# A nanobody against the IMPG1 SEA domain

Our target was the SEA domain of rat interphotoreceptor matrix proteoglycan 1, a protein of the matrix around the retina's photoreceptors. The site covered the edge and face of a beta sheet, together with nearby helices and loops.

Target sequence: SEEKVEFSISLPNHRFKAELTNSRSPYYQELVGQSQLQLQKIFKKLPGFGEIRVLGFRPKKEEDGSSSTEIQLMAIFKRDHAESKGPESDLLSLDSNKIERERIHHGAIEDKQPEAYLTAADL

Starting nanobody: QVQLVESGGGLVQPGGSLRLSCAASGFTFSSSYMTWVRQAPGKGPEWIADIEGSGPVIRDDSTKGRFTISRDNAKNTLYLQMTSLKPEDTALYYCTAELPVKGLPHFYRVYRGPGTQVTVSS

Modelled complex:
Amino acid sequence: SEEKVEFSISLPNHRFKAELTNSRSPYYQELVGQSQLQLQKIFKKLPGFGEIRVLGFRPKKEEDGSSSTEIQLMAIFKRDHAESKGPESDLLSLDSNKIERERIHHGAIEDKQPEAYLTAADL
Amino acid sequence: QVQLVESGGGLVQPGGSLRLSCAASGFTFSSSYMTWVRQAPGKGPEWIADIEGSGPVIRDDSTKGRFTISRDNAKNTLYLQMTSLKPEDTALYYCTAELPVKGLPHFYRVYRGPGTQVTVSS
């Protein structure tokens, strides 16, 4: 059987752009693809992990009055046995994956290469 | 266990008003970050308004000030007051709660209710 867990991730270093309100915009589609790629790398070691699906983005107001990006997602887990400790407990193992953190890449701010929105500093 | 149950939807004529309610249980309501979201057929979700725990009520600009989010901590209930309703407001309206995941900064578990249908038609 499958278990679907909804969660969100705040990216305080990523400015929310208006294009993210339009799922047909090239910027939206590119950010979905990159978000799913990066999150899949982070989540792939979790027990029973199947896939990450980005549901959308919304603005989050920051202390300085600016708006950052919050990613809305669904994680899908395969729950064939009672051995899983649940999604919250499984997520805690993400902090122990140092190999994934060593691949932090410098974010691109230009239109050719989107900003990195998940870094070791963000987790 | 976390539960969110919406009510107050229905059929209403253009120009009318509705108050939606979201009854919450299973978590510390007064400090939770909560939202109202709507989804019309064939469209993606649209975040209408949000309210931080004890922080200010945040009004979503997409409704041009026609909708107001509020909470009653004594009743563990979130509200959406809707006025001057238009046919384009027709959608499934649901509330969400975002709870932090212990040990993972920036990660929040999202819970949502089944929603309440709002239909604006003459």
């Amino acid at each position: 059987s499958e278990e679907k867990v909804e969660f969100s991730i705040s990216l305080p270093n990523h400015r929310f752009k208006a294009e993210l309100t339009n799922s047909r915009s090239p910027y939206y589609q590119e950010l979905v693809g990159q978000s799913q790629l990066q999150l899949q790398k982070i989540f792939k070691k979790l027990p029973g992990f199947g896939e990450i699906r980005v549901l959308g983005f919304r603005p989050k107001k920051e202390e300085d009055g600016s708006s950052s990006t919050e990613i809305q997602l669904m994680a899908i887990f395969k729950r064939d046995h009672a051995e899983s400790k649940g999604p919250e407990s499984d997520l805690l193992s993400l902090d122990s994956n140092k190999i994934e953190r060593e691949r932090i890449h410098h974010g691109a701010i230009e239109d050719k290469q989107p900003e990195a929105y998940l870094t070791a500093a963000d987790l | 266990q976390v539960q969110l149950v919406e009510s107050g939807g229905g059929l209403v004529q253009p120009g009318g008003s509705l108050r939606l309610s979201c009854a919450a249980s299973g978590f510390t309501f007064s400090s939770s970050y909560m939202t109202w979201v709507r989804q019309a057929p064939g469209k993606g979700p649209e975040w209408i308004a949000d309210i931080e725990g004890s922080g200010p009520v945040i009004r979503d600009d997409s409704t041009k000030g026609r909708f107001t989010i509020s909470r009653d901590n004594a009743k563990n209930t979130l509200y959406l007051q809707m006025t001057s309703l238009k046919p384009e407001d027709t959608a499934l309206y649901y509330c969400t709660a975002e709870l932090p995941v212990k040990g993972l900064p920036h990660f929040y578990r999202v819970y949502r209710g089944p929603g309440t249908q709002v239909t604006v038609s003459s």

Numbering runs sequentially along each chain, without an antibody scheme. All structures and binding effects here were computed, and none was tested at the bench.

At the outset, the binder's CDR3 lay along the sheet's edge, making backbone hydrogen bonds to target E6, S8 and S10. Nearby, binder Y33, W47, D50 and E98 gathered around target R58. Each mutant was built on the running best and compared with it.

## CDR3 along the sheet's edge

We begin with H106G, which decreased predicted affinity. This CDR3 histidine had rested against target S10 and P12; glycine kept only the backbone bond to S10, and the pose shifted. Lost packing and a more flexible backbone were both plausible causes.

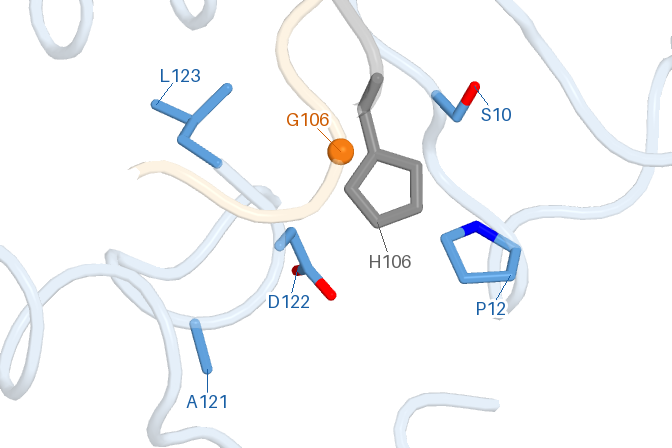
H106G beside target S10, P12 and L123, with the old side chain in gray, the new residue in orange and target residues in blue. In every panel, a dashed line is a polar contact in that particular model; the text follows the consensus of the predictions, so the two can differ.

Y108H, two residues along, increased predicted affinity slightly and became the running best. Either residue made just a backbone hydrogen bond with target S8, so the contacts left the gain unexplained.

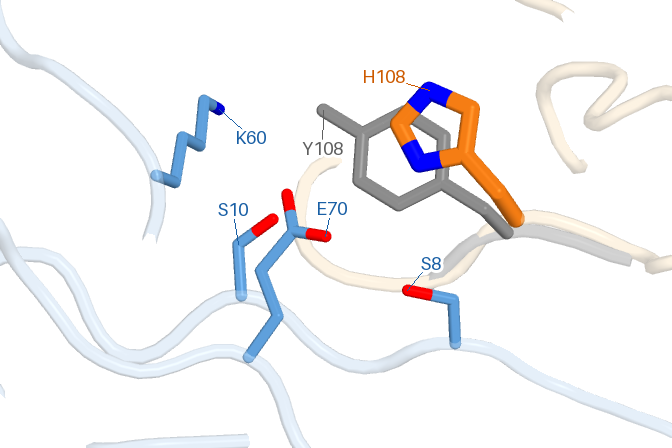
Y108H near target S8, S10, K60 and E70.

With R109K, next door, predicted affinity decreased. Arginine had lain against target V5, F7 and E88. Lysine still touched V5 and formed a salt bridge with E88, but missed F7. Positive charge alone was apparently not enough; arginine's broad, flat end may have fitted better.

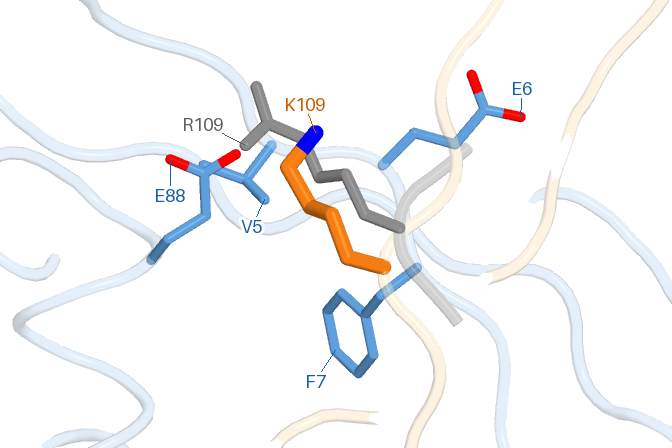
R109K with target V5, F7 and E88.

H108G left predicted affinity about the same, so histidine stayed. The backbone bond to target S8 survived without any side chain, suggesting that the main chain did the work here.

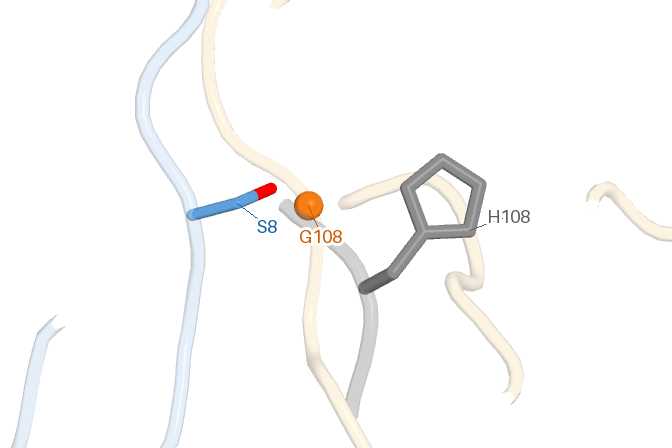
H108G opposite target S8.

## The charged patch and the CDR3 strand

The double mutant Y33E/F107L increased predicted affinity, and both changes were carried forward. In CDR1, tyrosine had leaned on target R58, whereas glutamate formed a salt bridge with it, despite the like charge of target E70 nearby. In CDR3, phenylalanine had touched target I9 and F43, while leucine met F7 and I9. Charge pairing or hydrophobic fit could have helped, but neither change was tried alone.

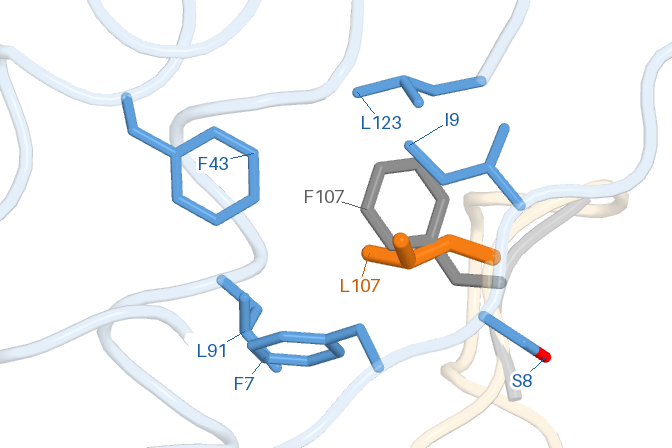
F107L among target F7, I9, F43 and L91.

Predicted affinity hardly moved with E98D, at the base of CDR3, and glutamate was retained. Both acids hydrogen-bonded to target S8, paired with R58 and sat close to E70, so shortening the side chain altered little chemically.

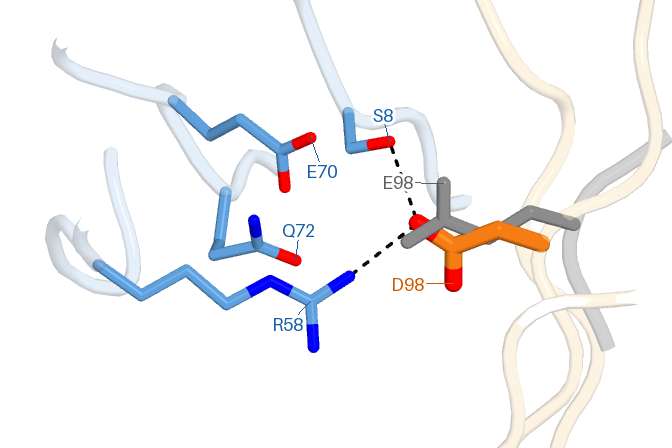
E98D with target S8, R58, E70 and Q72.

R109V brought a decrease in predicted affinity. The arginine had reached target V5 and F7, while the short valine touched target P87 instead. As with lysine, contact with F7 disappeared, which may have mattered in both cases.

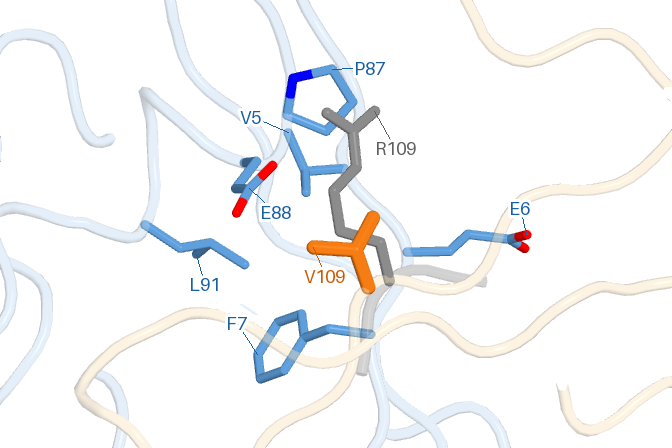
R109V near target V5, F7, P87 and E88.

H106G, tried on this newer background, decreased predicted affinity again. Histidine had been nestled against target P12, D122 and L123, with backbone bonds to S10 and L123. Glycine preserved only the S10 bond, strengthening the case for a side chain here.

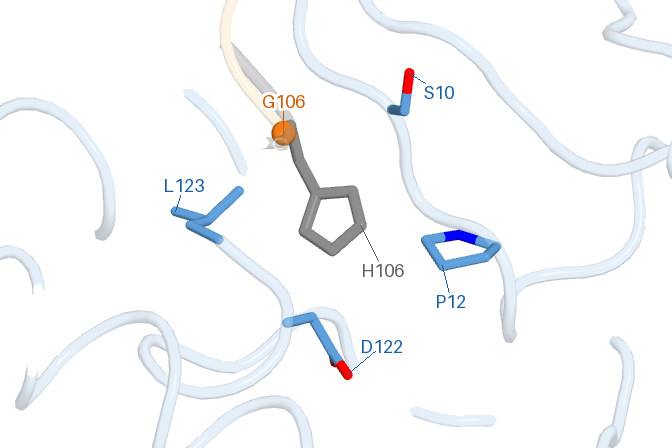
H106G with target S10, P12, D122 and L123.

## The face of the sheet

E98Y gave a slight increase in predicted affinity and joined the running best. Glutamate's hydrogen bond to target S8 and salt bridge to R58 gave way to a tyrosine that lay against S8, R58 and Q72 and hydrogen-bonded to Q72. Broader packing, perhaps with relief from repulsion by target E70, seemed to outweigh the lost charge pair.

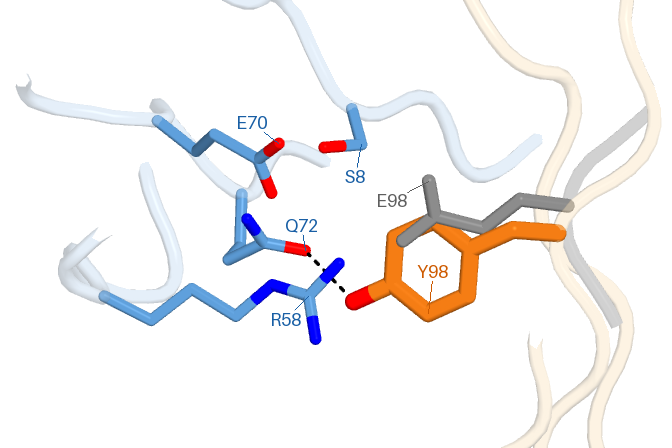
E98Y among target S8, R58, E70 and Q72.

For E33Y/H108Y, which restored two starting tyrosines, predicted affinity decreased. Binder position 33 traded its salt bridge with target R58 for a hydrogen bond and packing, while position 108 kept its backbone bond to target S8. Binder Y98 also lost touch with R58. The salt bridge was a reasonable suspect, but tyrosine at 108 had already fared slightly worse than histidine, so both changes may have contributed.

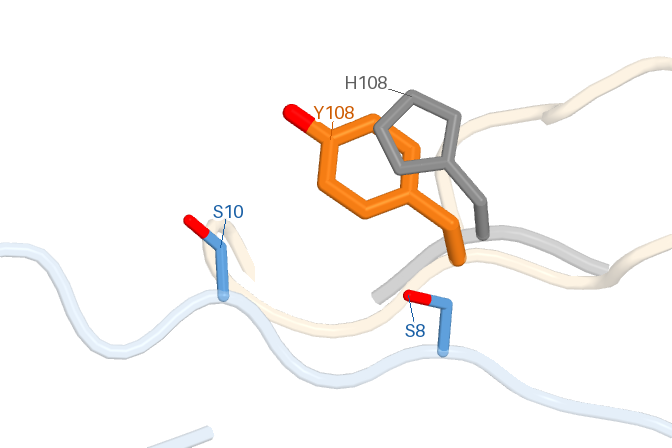
H108Y beside target S8 and S10.

Y98D/V110R, both in CDR3, decreased predicted affinity. Aspartate hydrogen-bonded to target S8, but gave up the ring's packing and put negative charge near E70. Valine had covered target E6, F7 and S8; arginine kept the E6 contacts and bonded to Q72, but brought positive charge close to R58. Binder E33 also lost its salt bridge. Mismatched charges and poorer packing were likely costs, though the two changes could not be separated.

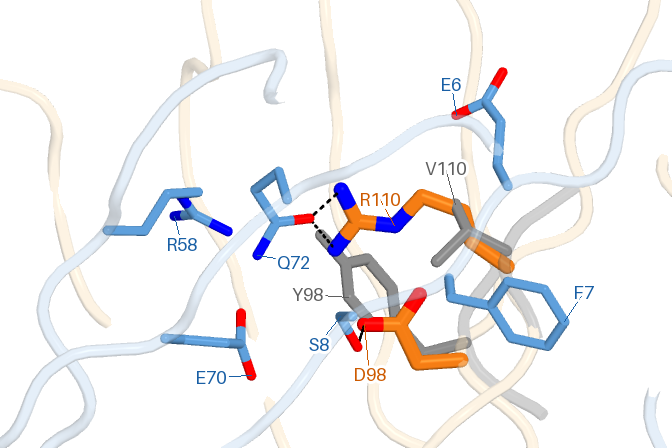
Y98D/V110R with target E6, S8, R58, E70 and Q72.

## The CDR3 turn beside the helices

H106N made no appreciable difference to predicted affinity and was not kept. Asparagine lost histidine's contact with target P12, yet retained the packing and backbone bonds with S10 and L123, and hydrogen-bonded to the backbone of D122. Unlike glycine, it apparently offered enough to stand in for the ring.

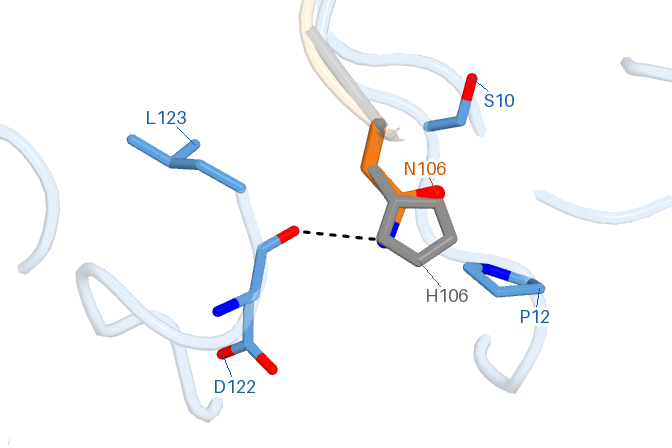
H106N beside target S10, P12, D122 and L123.

With G103V, predicted affinity decreased. Glycine had only grazed target L92, and valine settled against both L91 and L92. However, binder L104 lost those same leucines, and binder V101 lost target E88. The added bulk probably displaced neighbors that were already well placed.

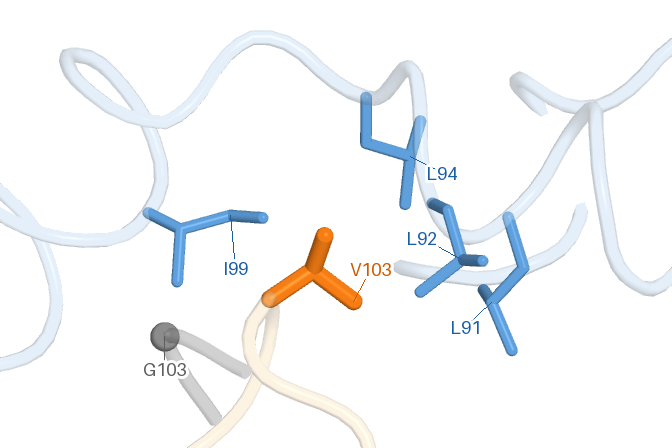
G103V near target L91, L92 and L94, with the old binder overlaid on the new pose.

L107Q/H108S left predicted affinity essentially unchanged, and the running best stood. Serine kept histidine's backbone bond to target S8, but glutamine gave up leucine's packing against target F7 and I9 and merely brushed its surroundings. New contacts elsewhere, including a salt bridge from binder E33 to target K60, may have compensated.

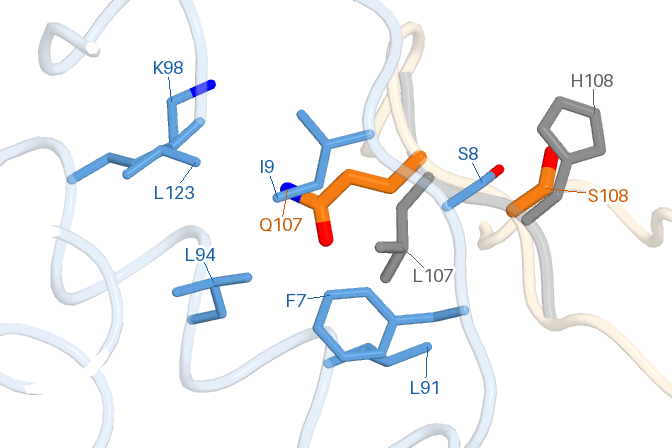
L107Q/H108S with target F7, S8, I9 and L91.

## The whole interface

The best design overall carried Y33E/E98Y/F107L/Y108H. Its predicted affinity was far higher than the starting nanobody's, and its interface was modeled with confidence.

Final sequence: QVQLVESGGGLVQPGGSLRLSCAASGFTFSSSEMTWVRQAPGKGPEWIADIEGSGPVIRDDSTKGRFTISRDNAKNTLYLQMTSLKPEDTALYYCTAYLPVKGLPHLHRVYRGPGTQVTVSS

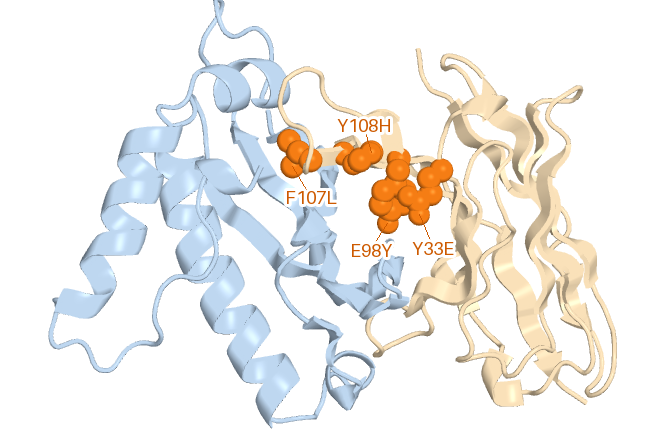
The final complex, with the target in pale blue, the binder in pale orange and the side chains of Y33E/E98Y/F107L/Y108H as orange spheres.

So what did this target want? The predictions favored a CDR3 whose backbone, at positions 106, 108 and 110, paired with target S10, S8 and E6. Along it, they favored histidine or asparagine at 106 and arginine at 109, while 108 needed little from its side chain. Binder L107 and V110 supplied hydrophobic packing, although neither was varied alone and glutamine at 107 was tolerated in a double mutant.

Around target R58, the favored binder combined an acid at 33 with tyrosine at 98. Binder W47 on the sheet, L104 against the target's leucines and R112 paired with target E6 completed the modeled interface, but were never varied.

The predictions argued against glycine at 106, lysine or valine at 109, and valine's bulk at 103. More tentatively, they warned against placing a positive charge beside target R58.